Scientist: The target is the probable RPABC2 subunit of eukaryotic RNA polymerases I, II and III. Its sequence is: MSSDNEAGNDSYSMSEDSNNEDLVIDYYDDLGVDNYIEEKEIKGDDRTTTRFMTKYEKARVLGTRALQISMNAPVFVPLNGMTDALEIAMAELKAGKIPFIIRRRLPNGSYEDWKVSELIVE

The starting design is a 91-residue minibinder: QDLEELLEELQDRLARLSRGNARYVIRIALDLVEALANGDDVIIDVDMEEIEELEEEEEDDEDEEIIIIVKLLAAIIEYLRRNRRRRRRHH

Where does it sit?

Colleague: Against a helical face running from the target's Lys55 to Met71, and along the neighbouring strand, Ile101 to Leu106. All structures and binding effects here are computed estimates, untested by experiment. Every edit is to the binder, and the residues it touches are the target's.

Scientist: The first round changes valine 42 to histidine, isoleucine 44 to tryptophan and isoleucine 66 to methionine. Loop residue Val42 touches Thr64 and Phe100, strand residue Ile44 touches Arg60, Val61 and Phe100, and Ile66 grazes Tyr56 and Ala59. Does this reduce predicted affinity?

Colleague: Yes, greatly, and no reliable complex emerges. Bulky rings may not fit where the binder's strand pairs with the target's.

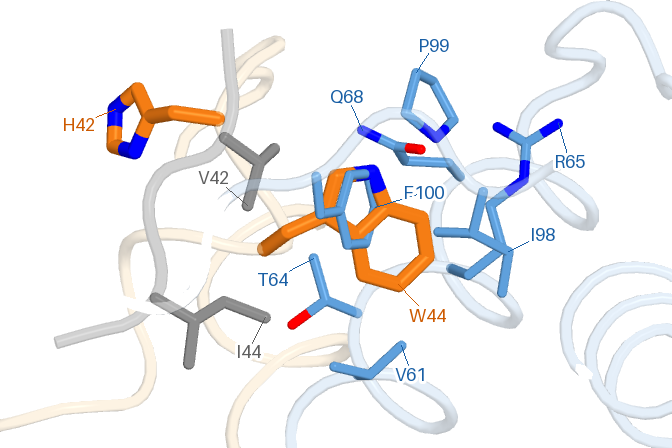
Isoleucine 44 to tryptophan and valine 42 to histidine, overlaid on the earlier pose near Val61, Thr64 and Phe100, with old side chains gray, new ones orange and target residues blue. In every panel, a dashed line is a polar contact in that particular model; the description keeps to bonds found in a majority of the models.

Scientist: Next come leucine 32 to glycine, isoleucine 44 to leucine and aspartate 45 to serine. Helical Leu32 rests on Gly63 and Thr64, while strand residue Asp45 touches Arg103 and salt-bridges Arg105. Is binding lost?

Colleague: Predicted binding declines. Leu44 keeps isoleucine's contacts, but Gly32 hardly reaches the target and Ser45 loses both those arginines. Lost packing and charge pairing probably account for it.

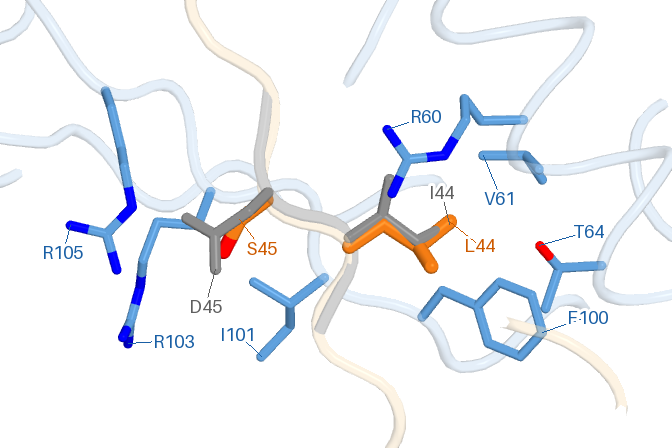
Isoleucine 44 to leucine and aspartate 45 to serine, near Arg60, Phe100, Arg103 and Arg105.

Scientist: Estimate the effect of leucine 54 to proline, lysine 71 to threonine and isoleucine 77 to leucine. All are helical: Leu54 touches Tyr56, Lys71 meets Asp84 and Leu86, and Ile77 touches Leu67.

Colleague: They likely impair binding severely. Leu77 keeps its contact, Thr71 loses the Asp84 salt bridge, and Pro54 leaves Tyr56. Proline may also distort the binder's third helix.

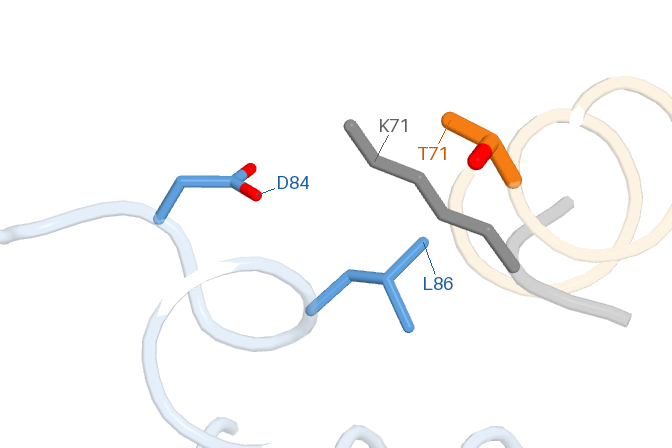
Lysine 71 to threonine, beside Asp84 and Leu86.

Scientist: Are glutamate 55 to arginine and valine 70 to glutamate favourable? Glu55 grazes Thr54 and Tyr56, and Val70, in the fourth helix, grazes Ala59 and Gly63.

Colleague: No, they are predicted to be very unfavourable, with no dependable placement. Glu70 may bury a charge against a surface that cannot compensate for it.

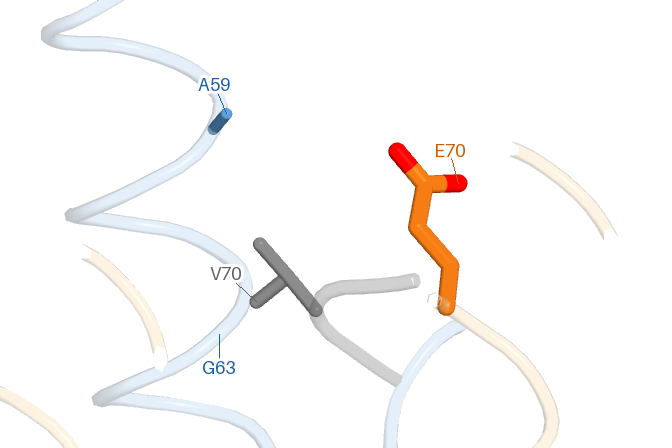
Valine 70 to glutamate, beside Ala59 and Gly63.

Scientist: Take valine 42 to glycine, isoleucine 44 to leucine and isoleucine 69 to threonine. The first two flank Phe100, and Ile69 has no lasting contact. Is binding preserved, improved or reduced?

Colleague: Greatly improved in the prediction, so all three enter the current lead. Gly42 gives up side-chain packing but keeps its backbone hydrogen bond to Ile101. Leu44 retains its contacts, Thr69 stays clear, and the binder's Asp40 gains a hydrogen bond to Gln68. Glycine may let the loop settle, though no edit is isolated.

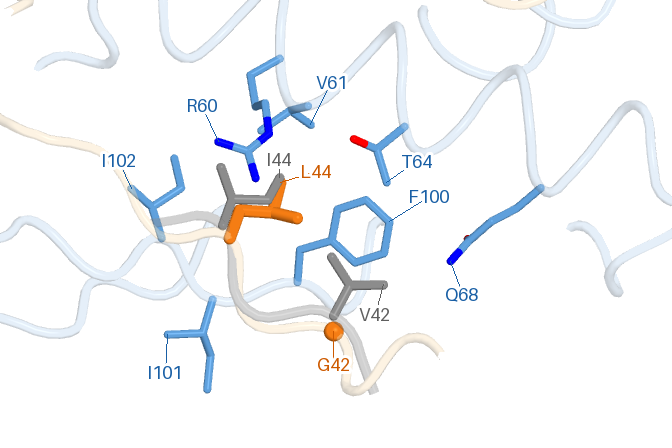
Isoleucine 44 to leucine and valine 42 to glycine, near Val61, Gln68, Phe100 and Ile101.

Scientist: Now aspartate 31 to arginine, glutamate 55 to leucine and glutamate 78 to aspartate. Asp31 salt-bridges Arg60, Glu55 now rests on Tyr56, and Glu78 brushes Leu67, Ser70 and Met71. Is the target held more firmly than by the current lead?

Colleague: No, far less firmly by prediction, and the arrangement is uncertain. Arg31 would plausibly turn attraction to the target's Arg60 into repulsion.

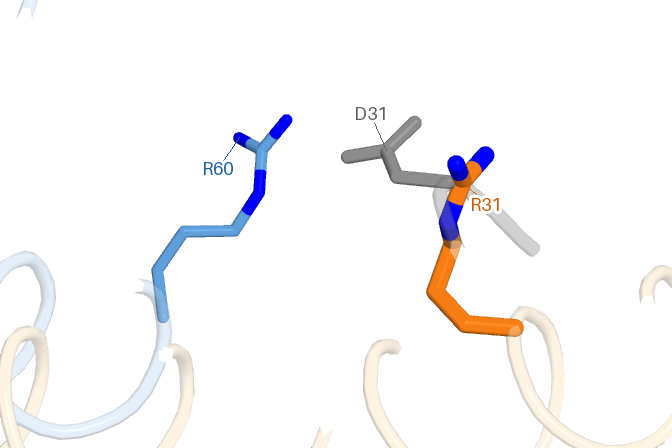
Aspartate 31 to arginine, overlaid on the earlier pose beside Arg60.

Scientist: Do tyrosine 24 to phenylalanine, aspartate 40 to glutamate and valine 46 to tyrosine reduce affinity? Tyr24 hydrogen-bonds to Tyr56's backbone, Asp40 to Gln68, and strand residue Val46 nestles against Glu57, Ile102 and Arg104.

Colleague: Yes, predicted affinity drops sharply. Phe24 and Glu40 lose those hydrogen bonds. Tyr46 adds contact with Tyr56 and a hydrogen bond to Glu57, but the binder shifts, perhaps to accommodate the ring.

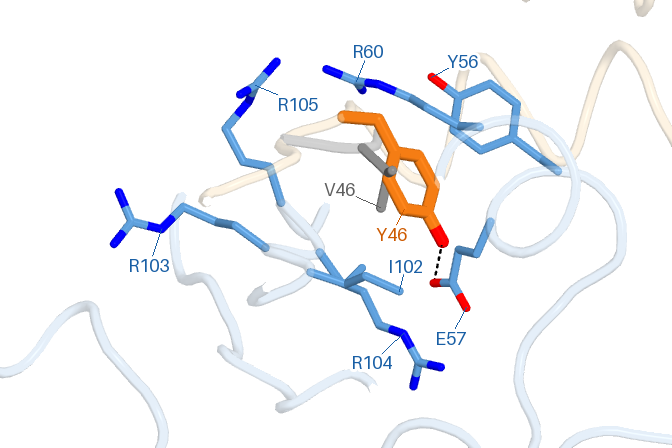
Valine 46 to tyrosine, among Tyr56, Glu57, Ile102 and Arg104.

Scientist: Is binding lost with glycine 42 to aspartate, isoleucine 43 to valine and methionine 48 to leucine? Gly42 bonds to Ile101, Ile43 lies on Arg103, and Met48, starting the third helix, touches Arg104 through Leu106.

Colleague: Yes, predicted binding falls steeply, leaving no trustworthy complex. Asp42 might disfavour the loop's shape, or branched Leu48 might fit less well than flexible methionine.

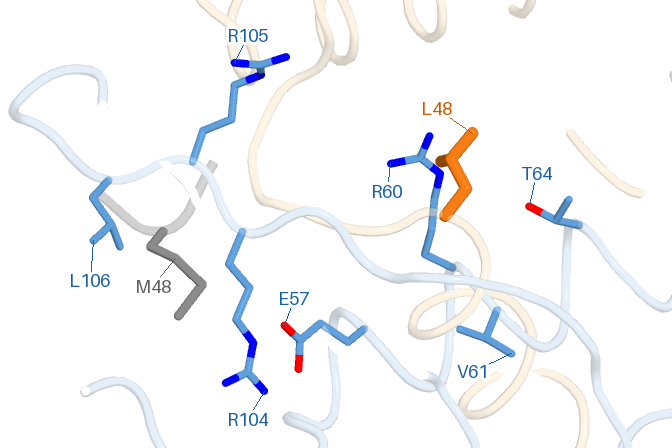
Methionine 48 to leucine, overlaid on the earlier pose near Arg104, Arg105 and Leu106.

Scientist: What would you estimate for asparagine 21 to methionine and aspartate 47 to proline? Helical Asn21 hydrogen-bonds to Tyr56, and strand residue Asp47 skims Arg105.

Colleague: Likely a large impairment. Met21 loses Tyr56, Pro47 still skims Arg105, and the binder's Val46 leaves Arg104. The missing hydrogen bond may matter, and proline could strain the strand.

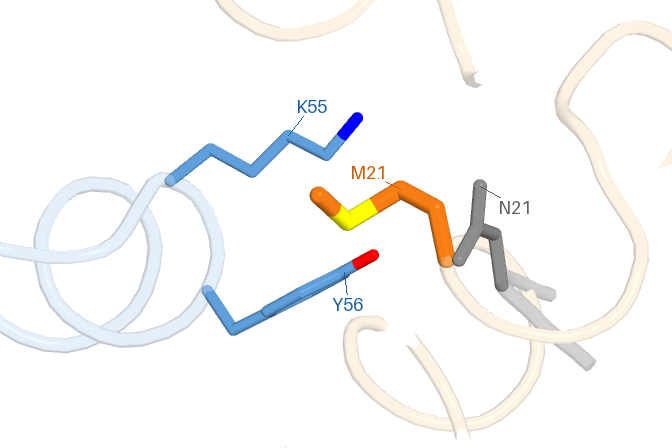
Asparagine 21 to methionine, near Lys55 and Tyr56.

Scientist: Would isoleucine 28 to tyrosine and aspartate 63 to lysine be favourable? Ile28, in the second helix, covers Ala59 and Arg60, and Asp63, in the fourth, touches Lys55.

Colleague: No, strongly unfavourable by prediction, without a credible docked position. Tyr28 may crowd the target's helix, and Lys63 sets like charges together.

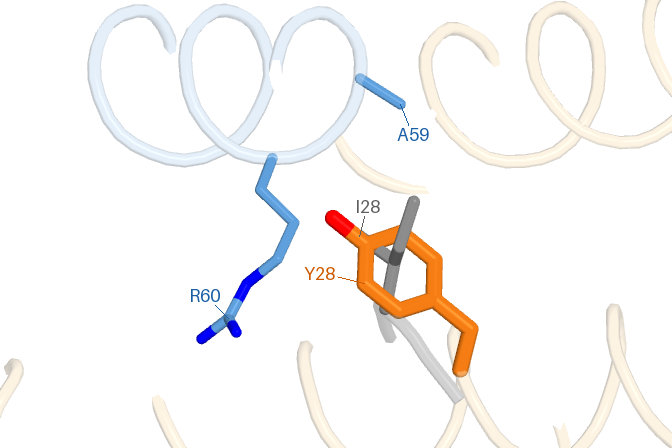
Isoleucine 28 to tyrosine, beside Ala59 and Arg60.

Scientist: How does binding fare after isoleucine 43 to histidine and glutamate 59 to glutamine? Ile43 lies along Arg103, and loop residue Glu59 grazes Lys55 and Tyr56.

Colleague: It is predicted to be much reduced, with placement unresolved. Histidine may suit the strand less well, and Gln59 removes a negative charge near the target's Lys55.

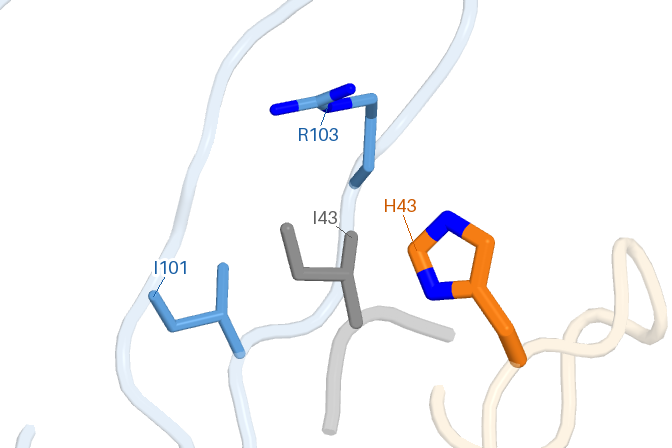
Isoleucine 43 to histidine, overlaid on the earlier pose beside Ile101 and Arg103.

Scientist: Consider tyrosine 24 to serine, leucine 36 to threonine and glutamate 55 to glycine. Tyr24 and Glu55 both touch Tyr56, and helical Leu36 touches Leu67 and Met71. Is the hold firmer?

Colleague: No, it is predicted to be far weaker. Ser24 scarcely reaches Tyr56, Gly55 loses contact, and Thr36 keeps only Leu67. The shorter residues probably leave too much surface uncovered.

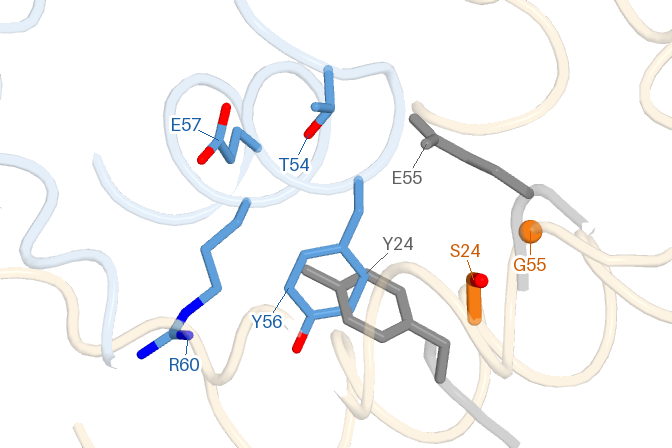
Tyrosine 24 to serine and glutamate 55 to glycine, near Thr54, Tyr56 and Arg60.

Scientist: Do isoleucine 66 to leucine and alanine 75 to phenylalanine lower affinity? Both are in the fourth helix, where Ile66 now touches Lys55 and Ala75 has no stable contact.

Colleague: No, they raise predicted affinity, and both join the current lead. Leu66 spans Lys55, Tyr56 and Ala59, while Phe75 stays off the target. The binder's Asp63 regains a salt bridge to Lys55, and its Val70 settles on Ala59. Leucine's shape may seat the helix better, though Phe75 could contribute indirectly.

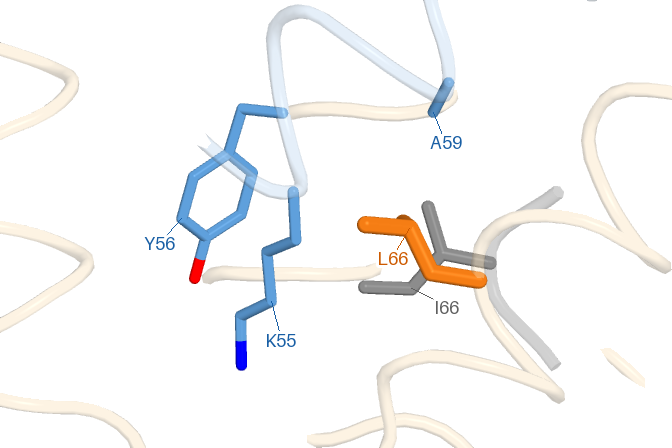
Isoleucine 66 to leucine, beside Lys55, Tyr56 and Ala59.

Scientist: Is binding lost with glycine 42 to isoleucine, leucine 44 to glutamate and aspartate 63 to methionine? The first two pair with the target's strand, Leu44 also touches Val61 and Phe100, and Asp63 pairs with Lys55.

Colleague: Yes, it declines drastically in the prediction, and no convincing complex forms. Glu44 would put charge into a hydrophobic patch, and Met63 cannot make a salt bridge.

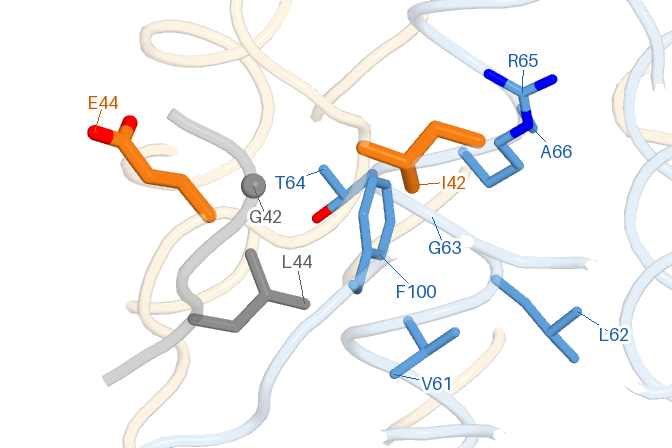
Leucine 44 to glutamate and glycine 42 to isoleucine, overlaid on the earlier pose near Val61, Thr64 and Phe100.

Scientist: Give me an estimate for aspartate 63 to glutamate, lysine 71 to threonine and glutamate 78 to alanine. These touch Lys55, Leu86 and Ser70, respectively.

Colleague: They likely maintain binding, and the current lead stays. Glu63 salt-bridges Lys58 instead, Thr71 brushes Leu86 and nearby residues, and Ala78 touches Leu67. Keeping the negative charge may suffice at 63. Thr71 is tolerated here, which casts suspicion on its companions in round three.

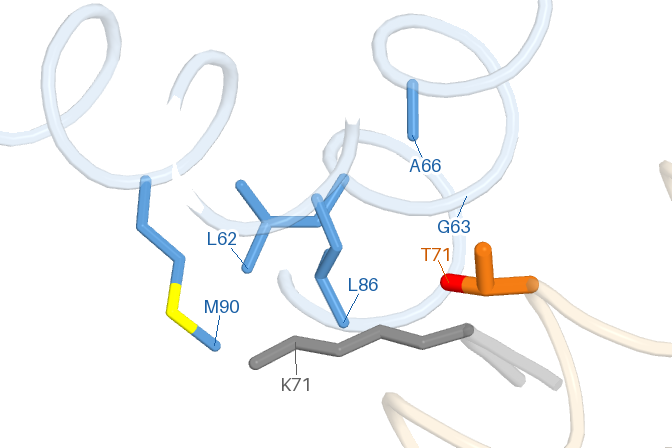
Lysine 71 to threonine, near Leu62, Gly63, Ala66 and Leu86.

Scientist: Is leucine 54 to phenylalanine with arginine 81 to methionine favourable? Leu54 rests on Tyr56, and Arg81, in the fourth helix, on Met71.

Colleague: No, the predicted loss is large. Phe54 keeps Tyr56, but Met81 loses contact, and the binder's Ile51 leaves Thr54 and Glu57. The ring may displace the third helix, though new polar contacts from the binder's Glu58 complicate that explanation.

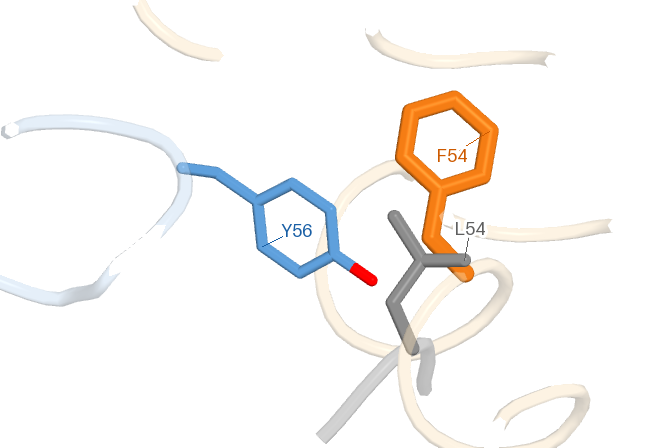
Leucine 54 to phenylalanine, beside Tyr56.

Scientist: What happens to binding with aspartate 31 to tryptophan, leucine 36 to arginine and valine 46 to glutamine? Asp31 pairs with Arg60, Leu36 touches Met71, and Val46 sits against Glu57, Ile102 and Arg104.

Colleague: It is predicted to be greatly reduced, with no reliable placement. Trp31 forfeits the salt bridge, and the other two put polar groups where hydrophobic packing probably helps.

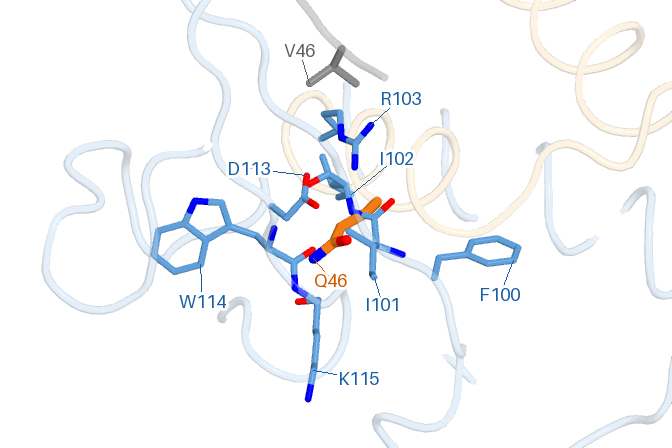
Valine 46 to glutamine, overlaid on the earlier pose near Ile102 and Arg103.

Scientist: Which design is best overall?

Colleague: The one from round thirteen, carrying Gly42, Leu44, Leu66, Thr69 and Phe75. It is predicted to bind far better than the start, with a confidently modelled interface: QDLEELLEELQDRLARLSRGNARYVIRIALDLVEALANGDDGILDVDMEEIEELEEEEEDDEDEELIITVKLLAFIIEYLRRNRRRRRRHH

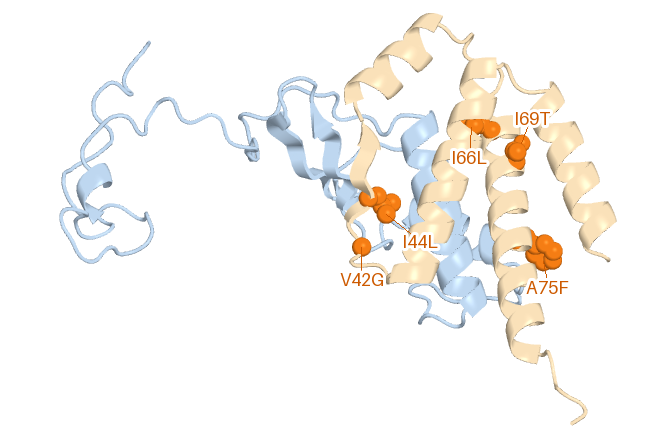
The final complex, with the target pale blue, the binder pale orange and side chains that differ from the start as orange spheres.

Scientist: So what does this target want?

Colleague: The predictions favour backbone pairing with the target's Ile101, Arg103 and Arg105. On the binder, that goes with glycine at 42, aliphatic side chains at 43, 44 and 46, and methionine at 48. Hydrophobic binder residues at 28, 32, 36, 66 and 70 cover the target's helical face, while Asn21, Tyr24, Ile51, Leu54 and Glu55 surround the target's Tyr56. Acidic residues at 31, 45 and 63 meet the target's Arg60, Arg105 and Lys55.

The predictions disfavour large rings at binder positions 28, 44 and 46, charge at 44 or 70, reversing those acidic charges, proline at 47 or 54, and trimming the side chains around the target's Tyr56. Since every round combines edits, each single-position preference remains an inference.